Fitting a Nanobody to a Strand and Helix of SixA

A site that sets an exposed strand beside a helix asks two things of a binder: partners for the strand's backbone hydrogen bonds, and side chains that cover nonpolar surface without stranding the polar groups around it. Here the site belongs to the phosphohistidine phosphatase SixA from an unclassified Colwellia, and the binder is a nanobody of 126 residues. All structures and binding effects described are computed predictions, not experimental findings.

The target sequence is: MRIFVMRHGQAQAMAPSDKGRELTAVGQGEAEIMAKKLVHQKEHFDAIFVSPYVRAQQTAKIVKNILATTTTLTTLEFITPEDSAQQMHNYIDVTFIDNAQANVLIVSHMPLVCYLVEEFTCGQHAPLFETASIAVIDYDISTAKGRLVSHTTPNSL

The starting nanobody is: QVQLVESGGGLVQAGGSLRLSCAASGNIHIILIMGWYRQTPGSQRELVATIAFTGGRFAGNTNYVDSVKGRFTISGDNAKNTVYLQMSSLKPEDTAVYYCNLFSEDPEETRVYLYWGQGTQVTVSS

Here is the predicted structure of the unmutated complex.
Amino acid sequence: MRIFVMRHGQAQAMAPSDKGRELTAVGQGEAEIMAKKLVHQKEHFDAIFVSPYVRAQQTAKIVKNILATTTTLTTLEFITPEDSAQQMHNYIDVTFIDNAQANVLIVSHMPLVCYLVEEFTCGQHAPLFETASIAVIDYDISTAKGRLVSHTTPNSL
Amino acid sequence: QVQLVESGGGLVQAGGSLRLSCAASGNIHIILIMGWYRQTPGSQRELVATIAFTGGRFAGNTNYVDSVKGRFTISGDNAKNTVYLQMSSLKPEDTAVYYCNLFSEDPEETRVYLYWGQGTQVTVSS
């Protein structure tokens, strides 16, 4: 299966709550750039998982709209900034055991997105994410081992 | 609100057996996955075993950490919303606090929640 790990776009520095911080105009543009790259690559997702935080929800909605997909956004309450990557790894393994060819998008936060890549690659990679960056992992669910395929930012080719 | 209550922990000699139980109660909509984790002081919780809800039953896929394969068995009782961990051939390194967890889904199938129990101590004496 392929796992796409995406950090939300740039968010406002100040808000009444951290959970409610919204994307800036720059952050919206970053998400649009990355979504257009996914369209160009002809990517399709069987599932889109997103943090409950507003900035992650907004990022995922931009991606879904530009992909023009009917795939439902599923909110996971356990992929917030302070959550453990191990829980997400276990969720993926159990959920997709019978769909080992699935493509999935995960929209979350630093530092968790760094730890997600580390978790799925057996400690081989722990990249720092710029806002809206996407890491792609070729993940073999039968062996629980993954390989980092790419790590793309809004400013990269 | 959802509650997970673990039971069956205790002190046992190496080579012995224990059976842990985890009963889920409260406003549980759709059960997806239940599992067991363990933790020693100063370490992160580690996965022990999980069981998936397939076809409305705890008869789905199971998963185990390598260190417990062949010694531990996870099973479920659909009628009681309960999962069990049968632990055999226990070793001193199995000594930990054992936590039950639950992944549940809302009725609209748009949100997944994770709940934890309070834990039960398992101590394996040499």
């Amino acid at each position: 299966m392929r796992i796409f790990v995406m950090r939300h776009g740039q968010a406002q520095a100040m808000a009444p709550s951290d959970k409610g911080r919204e994307l800036t105009a720059v952050g919206q543009g970053e998400a649009e750039i990355m979504a257009k790259k996914l369209v160009h690559q002809k990517e399709h997702f069987d599932a889109i998982f997103v943090s409950p935080y507003v900035r992650a929800q907004q990022t995922a909605k931009i991606v879904k709209n530009i992909l023009a997909t009917t795939t439902t956004l599923t909110t996971l309450e356990f992929i917030t900034p302070e959550d453990s990557a191990q829980q997400m790894h276990n969720y993926i393994d159990v959920t997709f055991i019978d769909n080992a060819q699935a493509n999935v998008l995960i929209v979350s936060h630093m530092p968790l997105v760094c730890y997600l890549v580390e978790e799925f690659t057996c400690g081989q990679h722990a990249p720092l994410f710029e806002t809206a960056s996407i890491a792609v992992i070729d993940y073999d669910i039968s062996t629980a081992k993954g390989r980092l395929v790419s790590h793309t930012t809004p400013n990269s080719l | 609100q959802v509650q997970l209550v673990e039971s069956g922990g205790g002190l046992v000699q190496a080579g012995g057996s224990l059976r842990l139980s985890c009963a889920a109660s409260g406003n549980i909509h759709i059960i997806l996955i239940m599992g067991w984790y363990r933790q020693t002081p100063g370490s992160q919780r580690e996965l022990v075993a999980t069981i998936a809800f397939t076809g409305g039953r705890f008869a789905g896929n199971t998963n185990y950490v390598d260190s417990v394969k062949g010694r531990f068995t996870i099973s479920g009782d659909n009628a009681k919303n309960t999962v069990y961990l049968q632990m055999s051939s226990l070793k001193p390194e199995d000594t930990a606090v054992y936590y039950c967890n639950l992944f549940s889904e809302d009725p609209e199938e748009t949100r997944v929640y994770l709940y934890w129990g309070q834990g039960t101590q398992v101590t394996v004496s040499s």

Numbering runs sequentially along each chain and follows no antibody scheme. In the starting model, the binder's CDR3 loop pairs backbone to backbone with target Thr75 and Glu77 through Thr110 and Val112, while Arg111 forms a salt bridge with Glu77. Other binder side chains cover target Phe78 and the helical residues Gln87, Asn90, Tyr91 and Val94. Each nanobody mutant is made from, and compared with, the best design so far, called the incumbent.

The first mutation is phenylalanine 103 to tryptophan, in CDR3, where the old ring rests against target Phe78 and Tyr91. This mutant is predicted to bind more avidly than the starting design and becomes the incumbent. Trp103 keeps both aromatic partners and reaches target Asn90, so the larger ring probably covers this patch more fully. Elsewhere, binder Thr110 gains contact with target Thr72 and Thr74, while binder Trp116 leaves target Gln87.

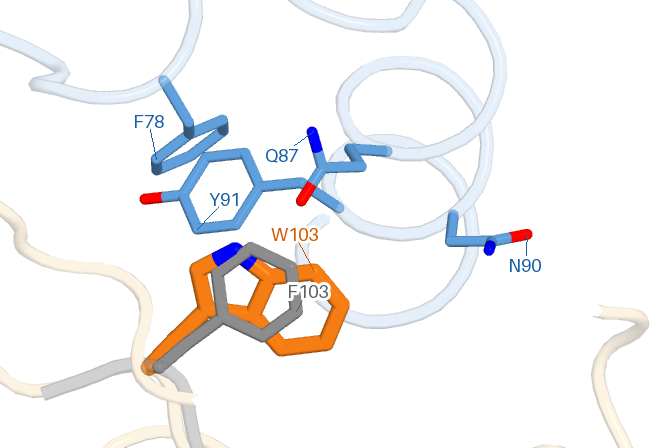
Phenylalanine 103 (gray) to tryptophan (orange), with target Phe78, Gln87, Asn90 and Tyr91 in blue. These views use one predicted model apiece and draw its polar contacts as dashes; only those that persist from model to model count as bonds in the text.

Valine 112 to asparagine alters a residue that pairs with the target backbone and lays its side chain against target Leu76 and Phe78. Set against the incumbent, the mutant is expected to bind far more weakly. No reliable bound structure emerges, but a polar amide is presumably costly to bury between those nonpolar groups.

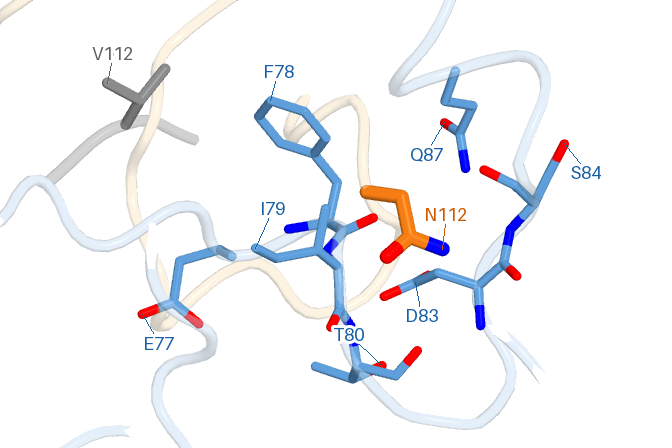
Valine 112 to asparagine, overlaid on the earlier pose near target Glu77, Phe78 and Gln87.

The next mutant combines isoleucine 33 to leucine in CDR1 with valine 112 to isoleucine and tyrosine 113 to lysine in CDR3. Ile33 touches target Val94, Val112 sits along the strand, and Tyr113 leans on target Glu77. Its modelled binding is far weaker than the incumbent's, and its placement is uncertain. Crowding by the extra carbon at 112 is plausible, although the three effects cannot be separated.

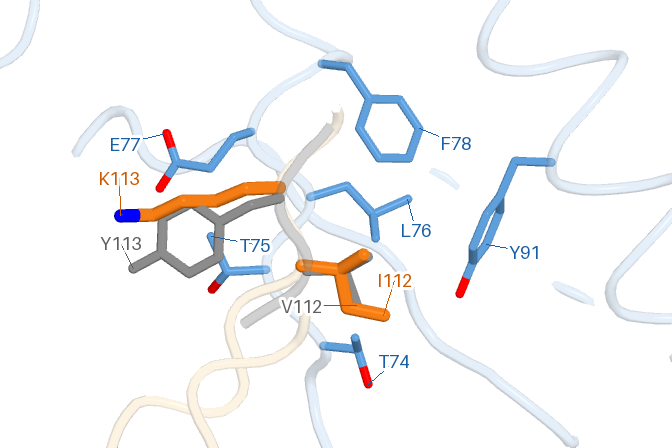
Valine 112 to isoleucine and tyrosine 113 to lysine, with target Leu76, Glu77, Phe78 and Tyr91.

Leucine 32 to arginine in CDR1 and threonine 50 to asparagine in CDR2 accompany tryptophan 103 to lysine. Leu32 has no lasting contact, Thr50 touches target Val94, and Trp103 covers the target's aromatic pair. Per the model, binding moves sharply downward, leaving no dependable pose. Losing the ring at 103 may contribute, but so may either companion mutation.

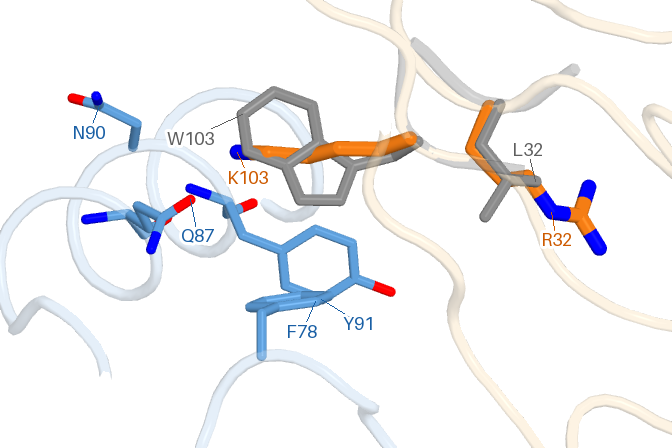
Tryptophan 103 to lysine and leucine 32 to arginine, overlaid on the earlier pose with target Phe78, Gln87, Asn90 and Tyr91.

Isoleucine 33 to tryptophan and threonine 50 to tryptophan enlarge two neighbors of target Val94, while arginine 111 to asparagine replaces a residue touching target Thr75 and Glu77. The computed interaction loses strength against the incumbent. Both tryptophans meet only Val94, and Asn111 stays against Thr75 but offers Glu77 a hydrogen bond in place of the salt bridge. The lost charge pairing is a likely cost, with the added bulk finding no new partners.

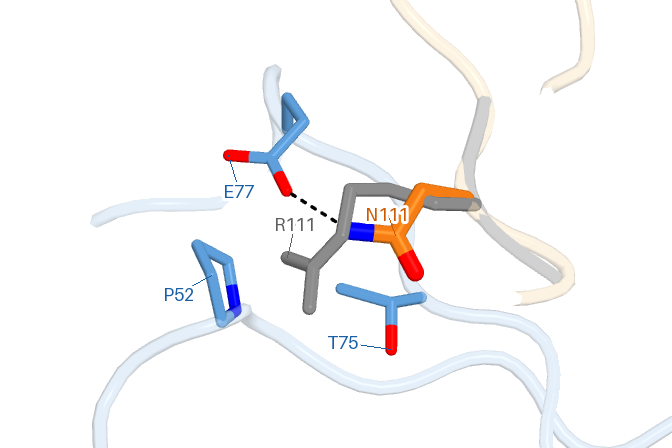
Arginine 111 to asparagine, with target Pro52, Thr75 and Glu77.

Leucine 114 to glutamate changes a CDR3 side chain lying against target Phe78 and Gln87. The prediction for this pairing is strongly unfavorable. The model settles on no clear complex, probably because a carboxylate must shed water beside the phenyl ring with little in return.

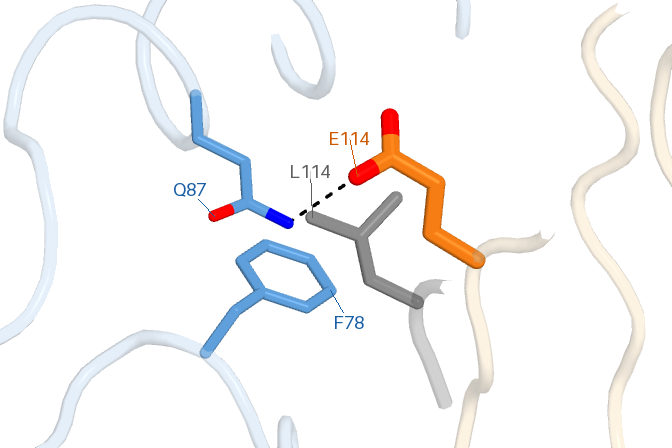
Leucine 114 to glutamate, with target Phe78 and Gln87.

Threonine 50 to lysine, tryptophan 103 to aspartate and tyrosine 113 to tryptophan alter the contacts with target Val94, the aromatic pair and Glu77, respectively. This mutant is expected to bind far less avidly than the incumbent. Its pose is unresolved, and a short acid in place of the ring at 103 is a plausible, though unisolated, cause.

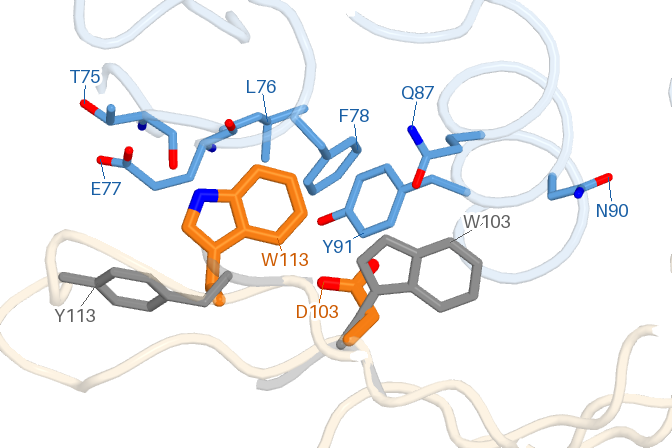
Tryptophan 103 to aspartate and tyrosine 113 to tryptophan, overlaid on the earlier pose with target Glu77, Phe78 and Tyr91.

Threonine 110 to glutamine affects a residue that touches target Thr72 and Thr74 and bonds to the backbone of Thr75. Set against the incumbent, the mutant binds more tightly in the model, and it is carried forward. Gln110 keeps the backbone bond and Thr72 but gives up Thr74, while binder Trp116 returns to target Gln87. The loop may seat more comfortably, since the glutamine itself adds no contact.

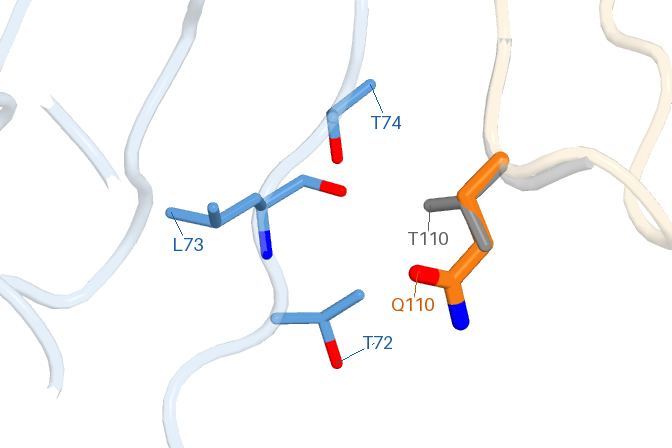
Threonine 110 to glutamine, with target Thr72, Leu73 and Thr74.

Phenylalanine 53 to histidine lies in CDR2, at a position with no persistent target contact. The mutant's predicted binding is far weaker than the incumbent's. His53 likewise has no steady partner, and binder Tyr37 gains packing against target Asn90, so the contacts do not explain the loss.

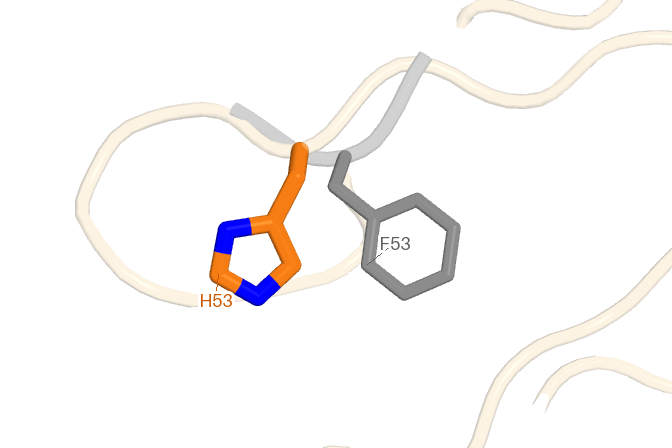
Phenylalanine 53 to histidine, with no target residue near enough to draw.

Arginine 57 to lysine, at a CDR2 position without steady contacts, joins arginine 111 to leucine at the salt bridge and leucine 114 to isoleucine beside target Phe78 and Gln87. Per the model, binding falls steeply, and no trustworthy pose remains. Leucine cannot pair with the charge of target Glu77, which suggests a cause without excluding the other mutations.

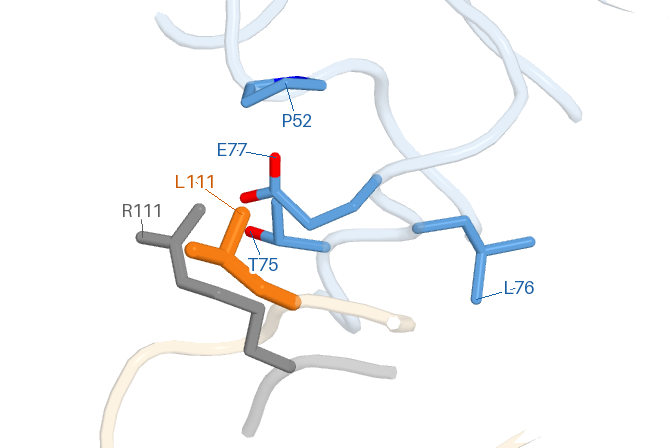
Arginine 111 to leucine, overlaid on the earlier pose with target Pro52, Thr75, Leu76 and Glu77.

Alanine 52 to leucine and glycine 56 to arginine, both in CDR2, come with leucine 114 to asparagine. Ala52 grazes target Val94, Gly56 has no regular partner, and Leu114 covers target Phe78 and Gln87. The computed interaction loses much of its strength, and its geometry is uncertain. A polar residue at 114 may again be costly, although the bulkier CDR2 could also matter.

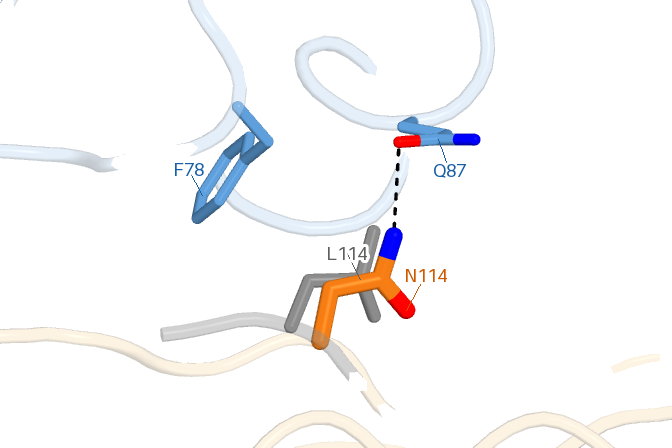
Leucine 114 to asparagine, with target Phe78 and Gln87.

Arginine 57 to glycine removes a side chain with no consistent hold on the target. The predicted effect is unfavorable. Gly57 makes no steady contact either, and binder Trp116 loses target Gln87, so the effect is presumably indirect, perhaps through a looser loop.

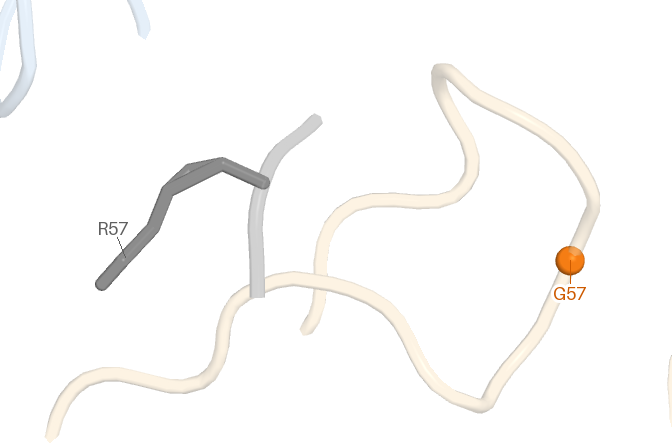
Arginine 57 to glycine, with the old binder overlaid on the new pose and no target residue close enough to draw.

Another mutant carries phenylalanine 53 to histidine, tryptophan 103 to tyrosine and, also in CDR3, aspartate 106 to asparagine. Of the old residues only Trp103 steadily touches the target, at Phe78, Asn90 and Tyr91. The mutant is predicted to bind more avidly and becomes the incumbent. Tyr103 gives up Asn90 but keeps both rings and hydrogen bonds to the backbone of target Gln87, while the backbone of binder Leu47 bonds to target Gln86. A ring with a polar tip plausibly suits this patch, but no single mutation can take the credit, and the contacts do not show why His53 is now tolerated.

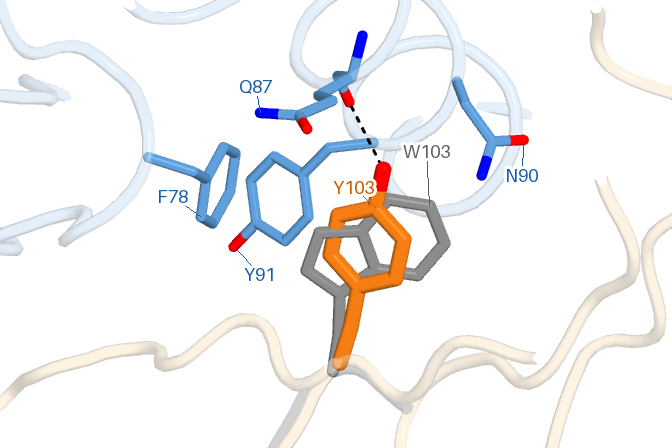
Tryptophan 103 to tyrosine, with target Phe78, Gln87, Asn90 and Tyr91.

Isoleucine 33 to methionine, tyrosine 103 to lysine and serine 104 to glutamate follow. Ile33 touches target Tyr91 and Val94, Tyr103 holds the contacts just described, and Ser104 has no steady partner. Compared with the incumbent, the mutant binds more weakly in the model. Met33 keeps the same partners, Glu104 gains none, and Lys103 lies along both rings while hydrogen bonding to target Gln87. A flexible, charged chain is probably a poorer cover than a ring, though it is not tested alone.

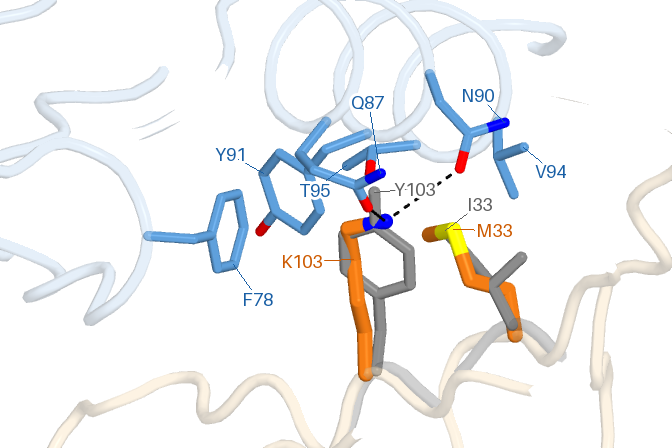
Tyrosine 103 to lysine and isoleucine 33 to methionine, with target Phe78, Gln87, Tyr91 and Val94.

Threonine 50 to glutamine lengthens a residue that now only brushes target Asn90. Predicted binding is about on par with that of the incumbent, which stays. Gln50 bonds to the backbone of Asn90 and touches target Val94, gains perhaps offset by the cost of ordering and desolvating a longer side chain.

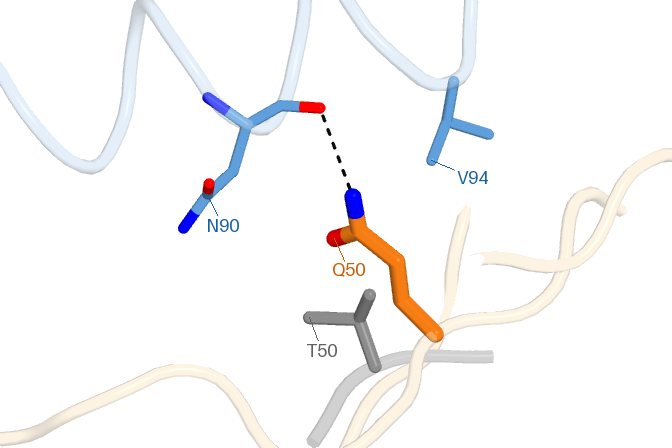
Threonine 50 to glutamine, with target Asn90 and Val94.

Leucine 114 to isoleucine now appears alone, beside target Phe78 and Gln87. Modelled binding moves neither clearly up nor down, and leucine is retained. Ile114 keeps both contacts, suggesting that nonpolar character matters more than branching and that this mutation was not the main liability in the earlier triple mutant.

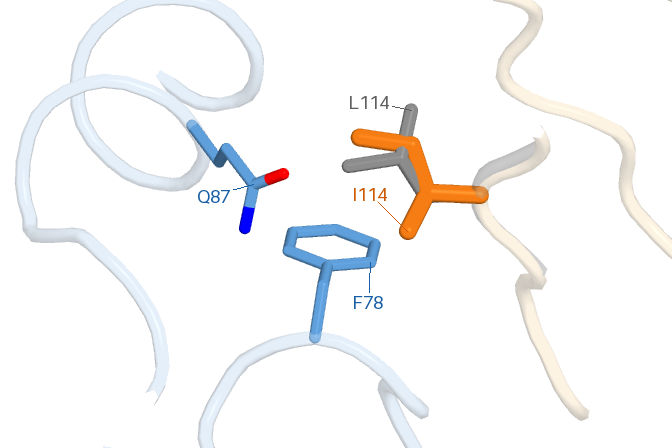
Leucine 114 to isoleucine, with target Phe78 and Gln87.

Tyrosine 113 to asparagine removes the ring resting on target Glu77. The computed interaction roughly keeps its strength, and the incumbent stands. Asn113 scarcely reaches Glu77, so that packing appears to contribute little.

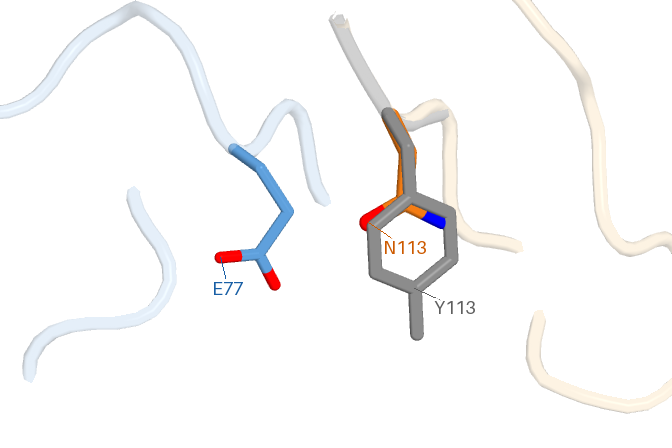
Tyrosine 113 to asparagine, with target Glu77.

The best design thus carries phenylalanine 53 to histidine, phenylalanine 103 to tyrosine, aspartate 106 to asparagine and threonine 110 to glutamine. It is predicted to bind far better than the starting nanobody, through a confidently modelled interface.

Its sequence is: QVQLVESGGGLVQAGGSLRLSCAASGNIHIILIMGWYRQTPGSQRELVATIAHTGGRFAGNTNYVDSVKGRFTISGDNAKNTVYLQMSSLKPEDTAVYYCNLYSENPEEQRVYLYWGQGTQVTVSS

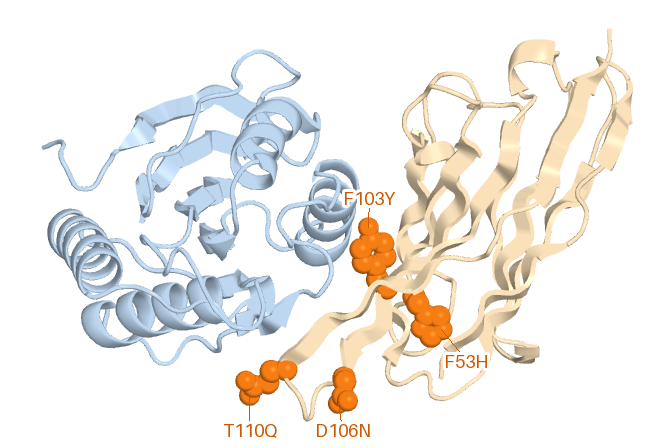
The whole final complex, with the target pale blue, the binder pale orange and side chains that differ from the start as orange spheres.

The predictions favor a binder whose CDR3 pairs with the backbone of target Thr75 and Glu77, with glutamine preferred to threonine at 110, arginine at 111 for the salt bridge, and a compact valine at 112 against target Leu76 and Phe78. They favor an aromatic residue at binder position 103 against target Phe78 and Tyr91, with tyrosine in the best combination, and leucine or isoleucine at 114. Binder Ile33, Leu47 and Trp116 complete the contact with the helix, while positions 50 and 113 show some latitude.

The changes to avoid, by the same predictions, are polar or charged residues at binder positions 112 and 114 and, on the less direct evidence of combined mutations, loss of the ring at 103 or the charge at 111. An added hydrogen bond need not improve computed binding, and CDR2 positions such as 53 and 57 can affect it without steadily touching the target.